# A nanobody against a Brevibacterium DUF3024 protein

A phenylalanine in a loop near the end of the target chain was the landmark of this site, with side chains from all three of the nanobody's CDR loops and its framework gathered around it. The target was a DUF3024 domain-containing protein from Brevibacterium, possibly a single domain of it. Every structure and outcome here came from a computer prediction, and nothing was measured in the laboratory.

Target sequence: MAIPERDIRRIEEWCLEHSPEELRQRTYVTCTVSRLLVTISLWNLCPGRSGEDHDWIEETFARLRYTASRGEWSIYRMNRNLRWRYYDLFMPSPDINAALRCIDRDETFAFWG

Starting nanobody: QVQLQESGGGLVQAGGSLRLSCAASGTIGRIDLMGWYRQAPGKEREFVATIHDEGSTLYADSVKGRFTISRDNAKNTVYLQMNSLKPEDTAVYYCAVGVPYPYNPKLKRTYWGQGTQVTVSS

Here is the predicted structure of the unmutated complex.
């Protein structure tokens, strides 16, 4: 079983909504689909340590997992040790929009920084 | 840039109370989310409580009924009233705020305070 095509399209739309044209030269969001996983990263253009060069810095901060046997999405967050941890404040749901809203709202400072 | 100034930590006997404060300053627009995390020695930093700008709150189960989070939007300040303190509440308490990016409120950045020590003795 695979991720529903409708859900993939919604995730791609969500990523585009977070990457408006006027800001893409400094900040954008990517969503990378691999089998049943969607990995979400924030990209920022930052000065180098000395402040002379600019580097794109990727912060991979969320992962959506589709459990095909149950038809449900779950959320993982990146911890300080760079390990994925199940986000237990989001009950698995067939509704991809519920998962995306949870990431947007970020009620526990888990995803955005 | 945003600066966070925490205060109100200290030593208290079990059963006592403390009130933490954290004021945000600097060039900031609207602050969506304010909150508190804590870290005890040898443990990972754990969620305590958050409050949104519209007033909705979320608490960790371990503090429900004992801790109350509140905010003063005019002063960009968040408070944590901690009652019925237990030795298990001993930790460094960190303030956090979420600030939307300029020109894209769908993106935000989290700022963290330096931490204030709370020690609860038996």
């Amino acid at each position: 079983m695979a991720i529903p095509e409708r859900d993939i399209r919604r995730i791609e739309e969500w990523c585009l909504e977070h990457s408006p044209e006027e800001l893409r030269q400094r900040t954008y969001v990517t969503c990378t689909v691999s089998r049943l996983l969607v990995t979400i990263s924030l990209w920022n253009l930052c000065p180098g340590r000395s402040g002379e060069d600019h580097d794109w810095i990727e912060e991979t901060f969320a992962r959506l997992r589709y459990t095909a046997s149950r038809g449900e999405w779950s959320i993982y967050r990146m911890n300080r040790n760079l390990r994925w941890r199940y986000y237990d404040l989001f009950m698995p749901s067939p509704d991809i929009n519920a998962a995306l809203r949870c990431i947007d709202r970020d009620e526990t400072f888990a995803f955005w920084g | 840039q945003v600066q966070l100034q925490e205060s109100g930590g200290g030593l208290v006997q079990a059963g006592g109370s403390l009130r933490l404060s954290c004021a945000a300053s600097g060039t900031i627009g609207r602050i969506d989310l304010m909150g508190w995390y804590r870290q005890a020695p040898g443990k990972e930093r754990e969620f305590v409580a958050t409050i949104h700008d519209e007033g909705s709150t979320l608490y960790a189960d371990s503090v429900k009924g004992r801790f109350t989070i509140s905010r003063d939007n005019a002063k960009n300040t968040v408070y944590l009233q901690m009652n019925s303190l237990k030795p298990e509440d001993t930790a460094v308490y960190y303030c956090a705020v979420g600030v939307p990016y300029p020109y894209n409120p769908k993106l935000k950045r989290t700022y963290w305070g330096q931490g204030t020590q709370v020690t609860v003795s038996s």

Residues are numbered sequentially along each chain, not by an antibody scheme. The landmark, target F109, lay against binder L33, Y37, T50, A96 and T110. Nearby, CDR2 met target R105, while CDR3 reached across target W112 toward E17, H18 and L23. All mutations were in the binder, and each trial was made from and compared with the baseline, the best design up to that point.

## CDR3 and its neighbors

Trial 1 combined L58I, V97W and K106Y and was predicted to be severely damaging. Binder L58 had skimmed target L89, E107 and T108, V97 had grazed F109, and K106 had rested on E17 and H18. The variant had no reliable placement on the target. The new aromatic rings may have been too bulky, but no one mutation could be blamed.

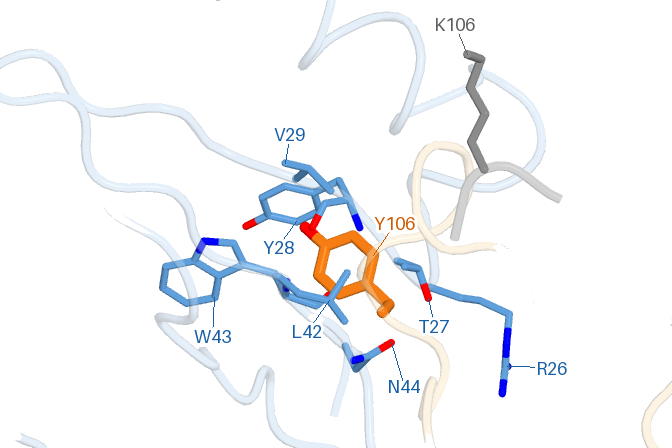
K106Y, with the variant overlaid on the earlier pose near target T27, V29 and L42; old side chains are gray, new ones orange and target residues blue. Dashes in these pictures mark polar contacts in a single prediction; the description keeps to bonds found in a majority of the models.

Trial 2, V97L with K106L, was disfavored by the calculation. Both leucines kept the contacts of the residues they replaced, but binder L107 lost its packing on target T27. Removing a positive charge near target E17 may have contributed, although the two mutations were not separated.

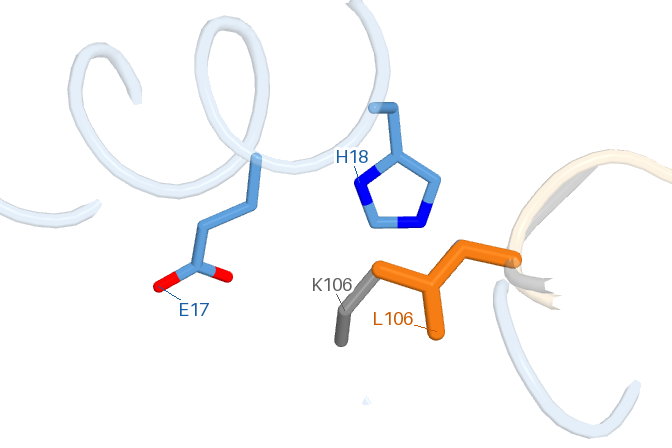
K106L beside target E17 and H18.

In trial 3, L33D, V97T and Y103F together were strongly disfavored. Binder L33 had lain against target E107 and F109, V97 at the edge of F109, and Y103 against L23. No dependable pose remained. An aspartate between a glutamate and an aromatic ring was a plausible culprit, since it would bring like charges together and remove hydrophobic cover.

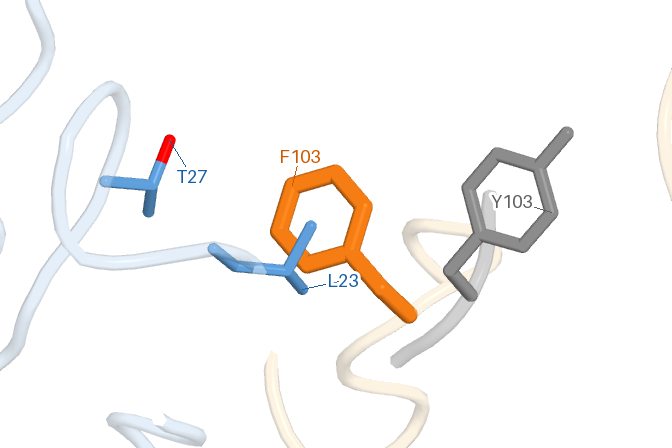
Y103F, with the variant overlaid on the earlier pose near target L23 and T27.

## CDR2 and the polar contacts

Trial 4 made a single mutation, S56I, which was predicted to be highly damaging. The CDR2 serine had formed a hydrogen bond with target R105, and with isoleucine the complex could not be modelled with confidence. Isoleucine is larger and has no hydroxyl, so the position appeared to need a small polar residue.

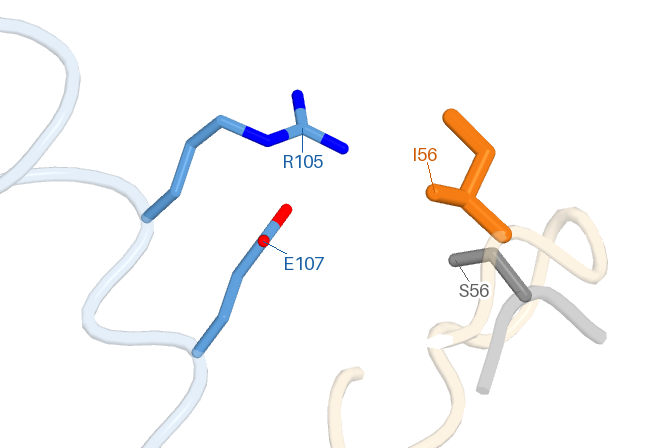
S56I beside target R105 and E107.

The calculation strongly disfavored trial 5, L58K with K108R. Binder L58 had been peripheral, whereas K108 had lain on target W112 and hydrogen-bonded to the backbone of D104 and R105. The variant found no credible pose. Arginine keeps the charge, but its broad tip may not have fitted where lysine's did; the new charge at 58 could also have been responsible.

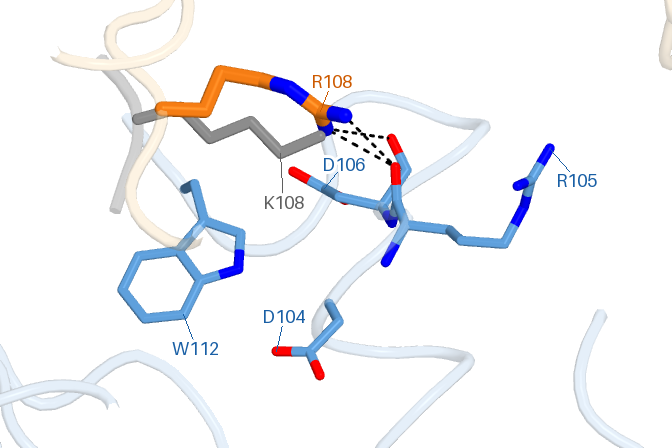
K108R among target D104, R105, D106 and W112.

K106T alone, in trial 6, was predicted to be damaging. The shorter threonine kept the packing on target H18 and added a hydrogen bond to it, but no longer reached E17. Elsewhere, binder Y103 gained contact with target E22, while binder E44 lost its salt bridge to R85 and L107 left T27. A new hydrogen bond thus did not guarantee a better design.

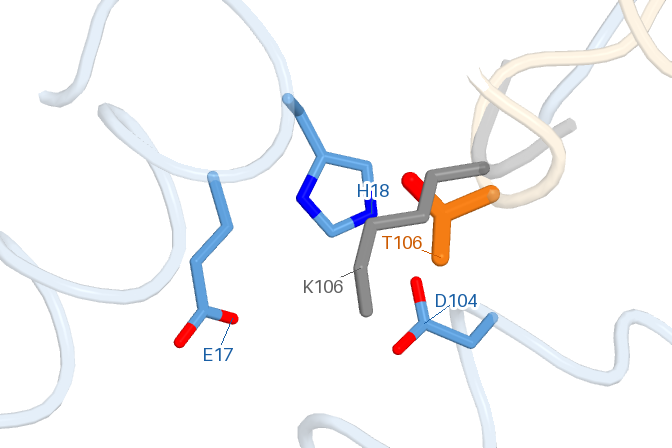
K106T near target E17, H18 and D104.

Trial 7 brought together E54L, V97D and Y101W, and the predicted damage was large. Binder E54 had formed a salt bridge with target R105, V97 had bordered F109, and Y101 had hydrogen-bonded to N44. No trustworthy pose emerged. Losing the salt bridge and placing a charge near the phenylalanine were both possible causes.

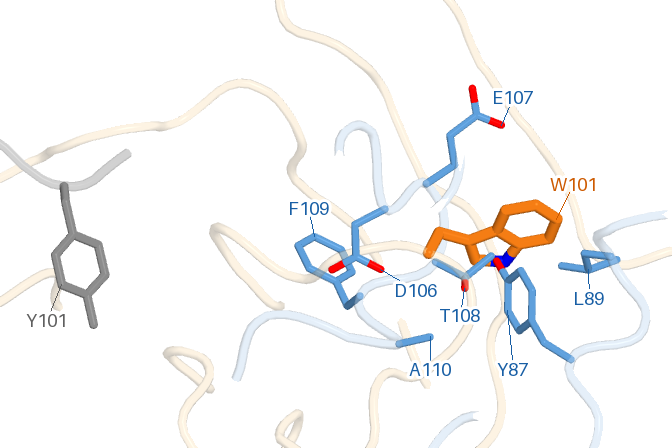
Y101W, with the variant overlaid on the earlier pose near target Y87, L89 and F109.

## CDR3 between H18 and W112

Trial 8, L107I, was predicted to be advantageous and became the baseline. The leucine had touched target H18, T27 and W112. Isoleucine kept W112 and exchanged the others for L42, on a strand. The two side chains are the same size, so the gain probably came from shape, with the earlier branch directing the residue toward a more hydrophobic partner.

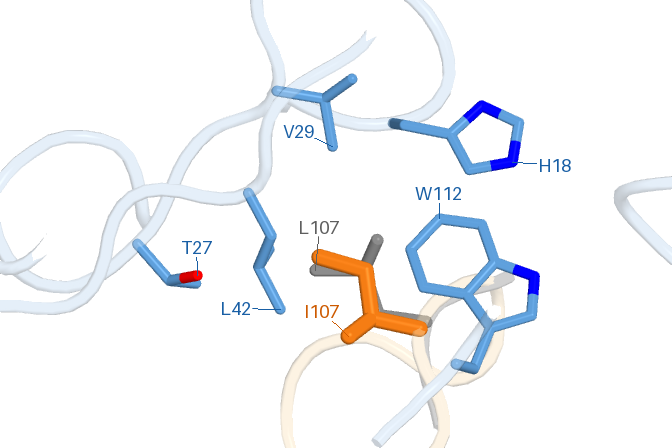
L107I among target H18, T27, V29, L42 and W112.

In trial 9, K106R was disfavored. In the new baseline, binder K106 touched only target H18. Arginine kept that contact and also packed against E17, forming a salt bridge with it. These contacts did not explain the outcome.

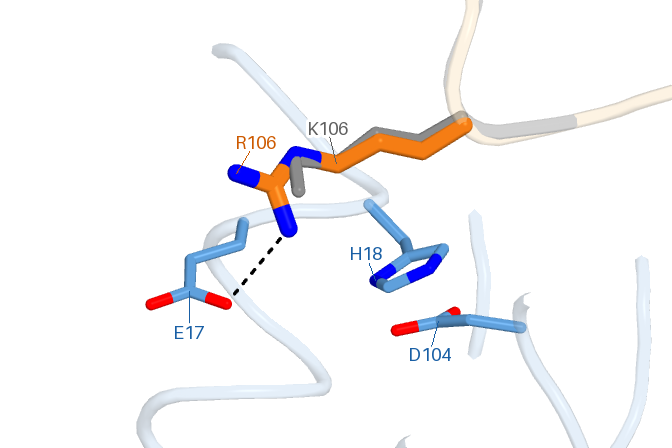
K106R near target E17, H18 and D104.

## CDR1 and the surroundings of F109

The calculation also disfavored trial 10, D32L. Neither side chain made lasting contact with the target, so any effect was presumably indirect, perhaps through the shape of CDR1 or the binder's charge.

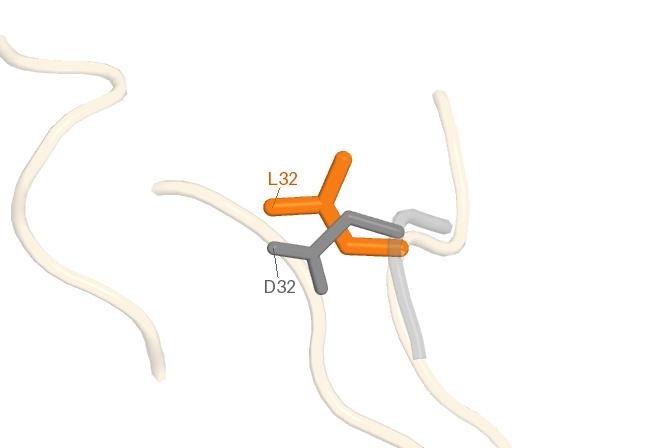
D32L, with no target residue near enough to be drawn.

G35R, in trial 11, was predicted to be severely damaging. The glycine had only just reached target F109, and the arginine variant could not be placed reliably. Glycine has no side chain, which probably left room for the ring that a long, charged residue would crowd.

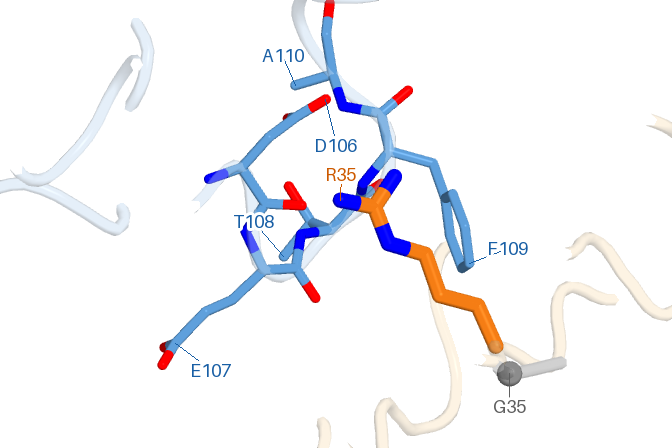
G35R, with the variant overlaid on the earlier pose near target E107, T108 and F109.

Trial 12 joined D32L, E54D and K106R and was disfavored. Binder position 32 stayed out of contact, D54 preserved the salt bridge to target R105, and R106 kept H18 while adding packing and a backbone hydrogen bond at E17. The contacts offered no reason for the decline, though D32L and K106R had each been disfavored alone.

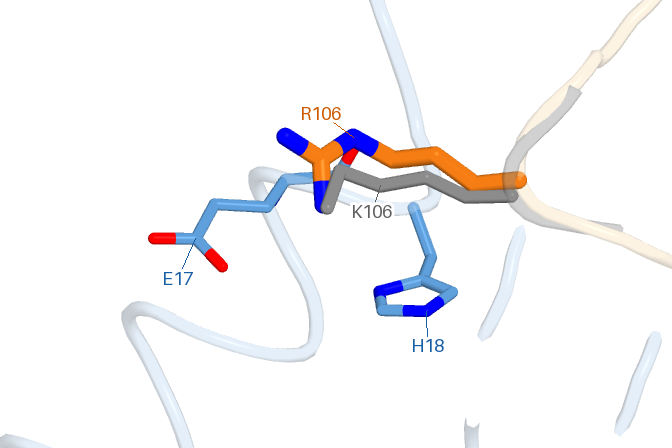
K106R beside target E17 and H18.

For trial 13, L33F with L58Y and Y103E, the calculation predicted heavy damage. Binder L33 had covered target E107 and F109, L58 had lightly met the same loop, and Y103 had rested on L23 and R26. No convincing pose survived. Larger rings may have crowded the loop, or glutamate may have been a poor partner for target L23.

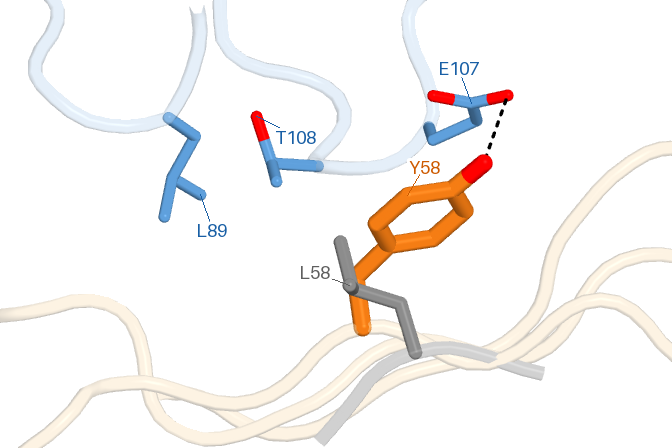
L58Y near target L89, E107 and T108.

Trial 14 paired S56K with A96Y and was strongly disfavored. Binder S56 had hydrogen-bonded to target R105 and A96 had sat against F109; the variant's placement was unreliable. Lysine would put a positive charge beside an arginine, and tyrosine would need far more room than alanine. Either could have sufficed.

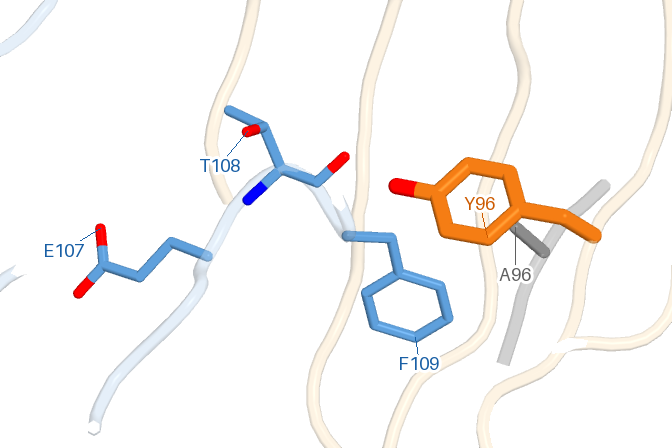
A96Y beside target E107, T108 and F109.

Trial 15 combined D32L, G98L and K106R, was favored by the calculation, and became the baseline with all three mutations. Binder G98 had scarcely reached target F109, but leucine packed against it. L32 remained out of contact, and R106 lay on target H18 as the lysine had. Binder Y101 gained packing on target T27, and K108 gained a salt bridge with D104 while losing its hydrogen bond to the R105 backbone. Because the other two mutations had been disfavored singly, added hydrophobic cover from G98L was the likeliest explanation, though it was never tested alone.

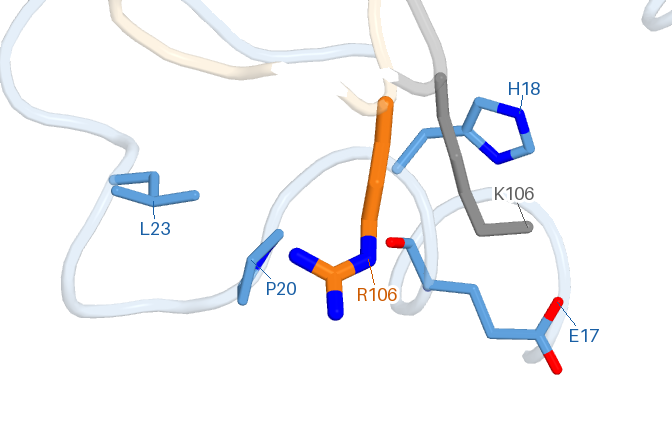
K106R near target E17, H18, P20 and L23.

## Around target D104 and R105

In trial 16, L58N with K108L was predicted to be very damaging. Binder L58 had made only glancing contacts, while K108 had paired with target D104 and lain on W112. The variant had no secure pose. Leucine could mimic lysine's hydrocarbon stem but not its charged tip, a likely cost, although L58N may have shared the blame.

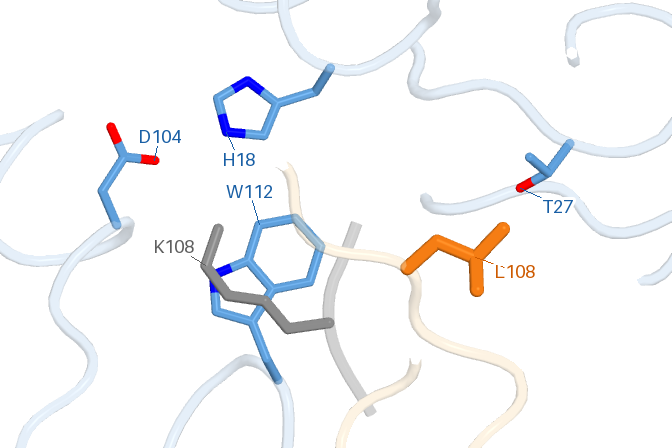
K108L among target H18, T27, D104 and W112.

Trial 17, E54D with Y101L, was predicted to be advantageous, and both mutations entered the baseline. The shorter acid kept the salt bridge to target R105. L101 lost the tyrosine's hydrogen bond to target N44 and only brushed T27, but binder N104 gained a hydrogen bond to the L23 backbone and I107 reached Y28. A smaller residue at 101 may have let CDR3 settle closer, but the credit could not be divided between the mutations.

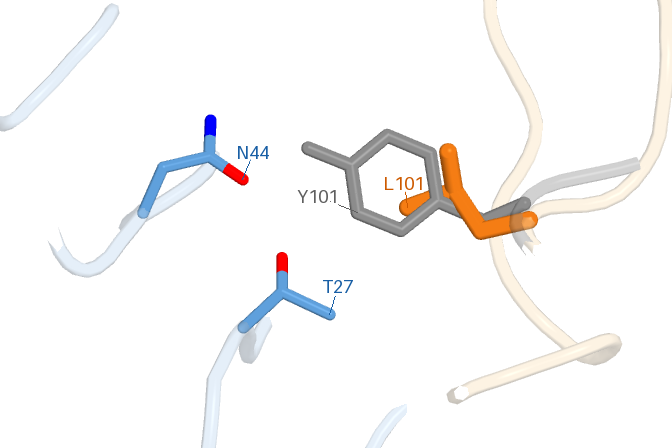
Y101L near target T27 and N44.

The calculation strongly disfavored trial 18, H52M with D54W. Binder H52 had packed on target R105 and hydrogen-bonded to its backbone, and D54 had paired with its charge. Neither replacement held a lasting contact, and the nanobody adopted a different pose, suggesting that these polar contacts had helped to orient it.

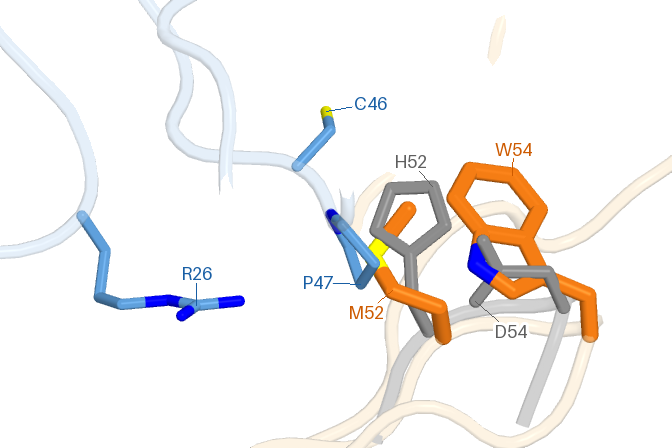
D54W and H52M, with the old binder overlaid on the new pose near target R26, C46 and P47.

## The interface as a whole

The best design came from trial 17 and carried D32L, E54D, G98L, Y101L, K106R and L107I. The calculation favored it over the start by a wide margin and modelled its interface with confidence.

Final nanobody: QVQLQESGGGLVQAGGSLRLSCAASGTIGRILLMGWYRQAPGKEREFVATIHDDGSTLYADSVKGRFTISRDNAKNTVYLQMNSLKPEDTAVYYCAVLVPLPYNPRIKRTYWGQGTQVTVSS

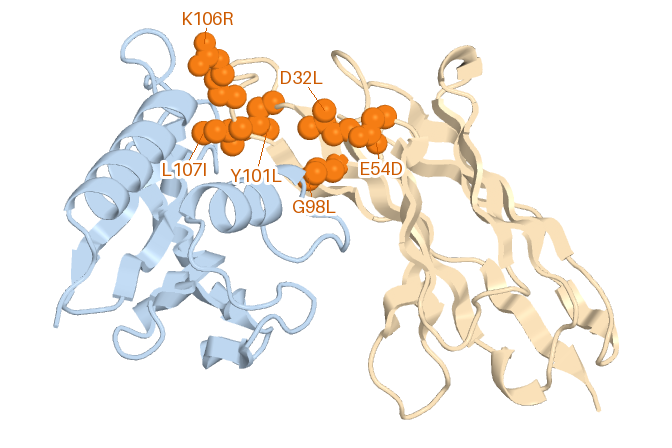
The final complex, with the target pale blue, the binder pale orange and side chains that differ from the start as orange spheres.

The predictions favored a close, largely hydrophobic enclosure of target F109, formed by binder L33, Y37, T50, A96, L98 and T110, with glycine left at 35. Backbone hydrogen bonds accompanied it, from binder Y37 to target T108, T50 to E107 and T110 to W112. At target R105, they favored polar partners: histidine at binder 52, an acid at 54 and a small hydroxyl residue at 56. On the CDR3 side, they favored isoleucine at 107, against target L42 and W112, and lysine at 108, between W112 and D104.

The changes to avoid, according to the predictions, were a large charged residue at binder 35 and a bulky hydrophobic one at 56. With less certainty, since they were tried only in combination, the same applied to aromatic or charged replacements at 33, 96 and 97, loss of the acid at 54, and replacement of L58 or K108.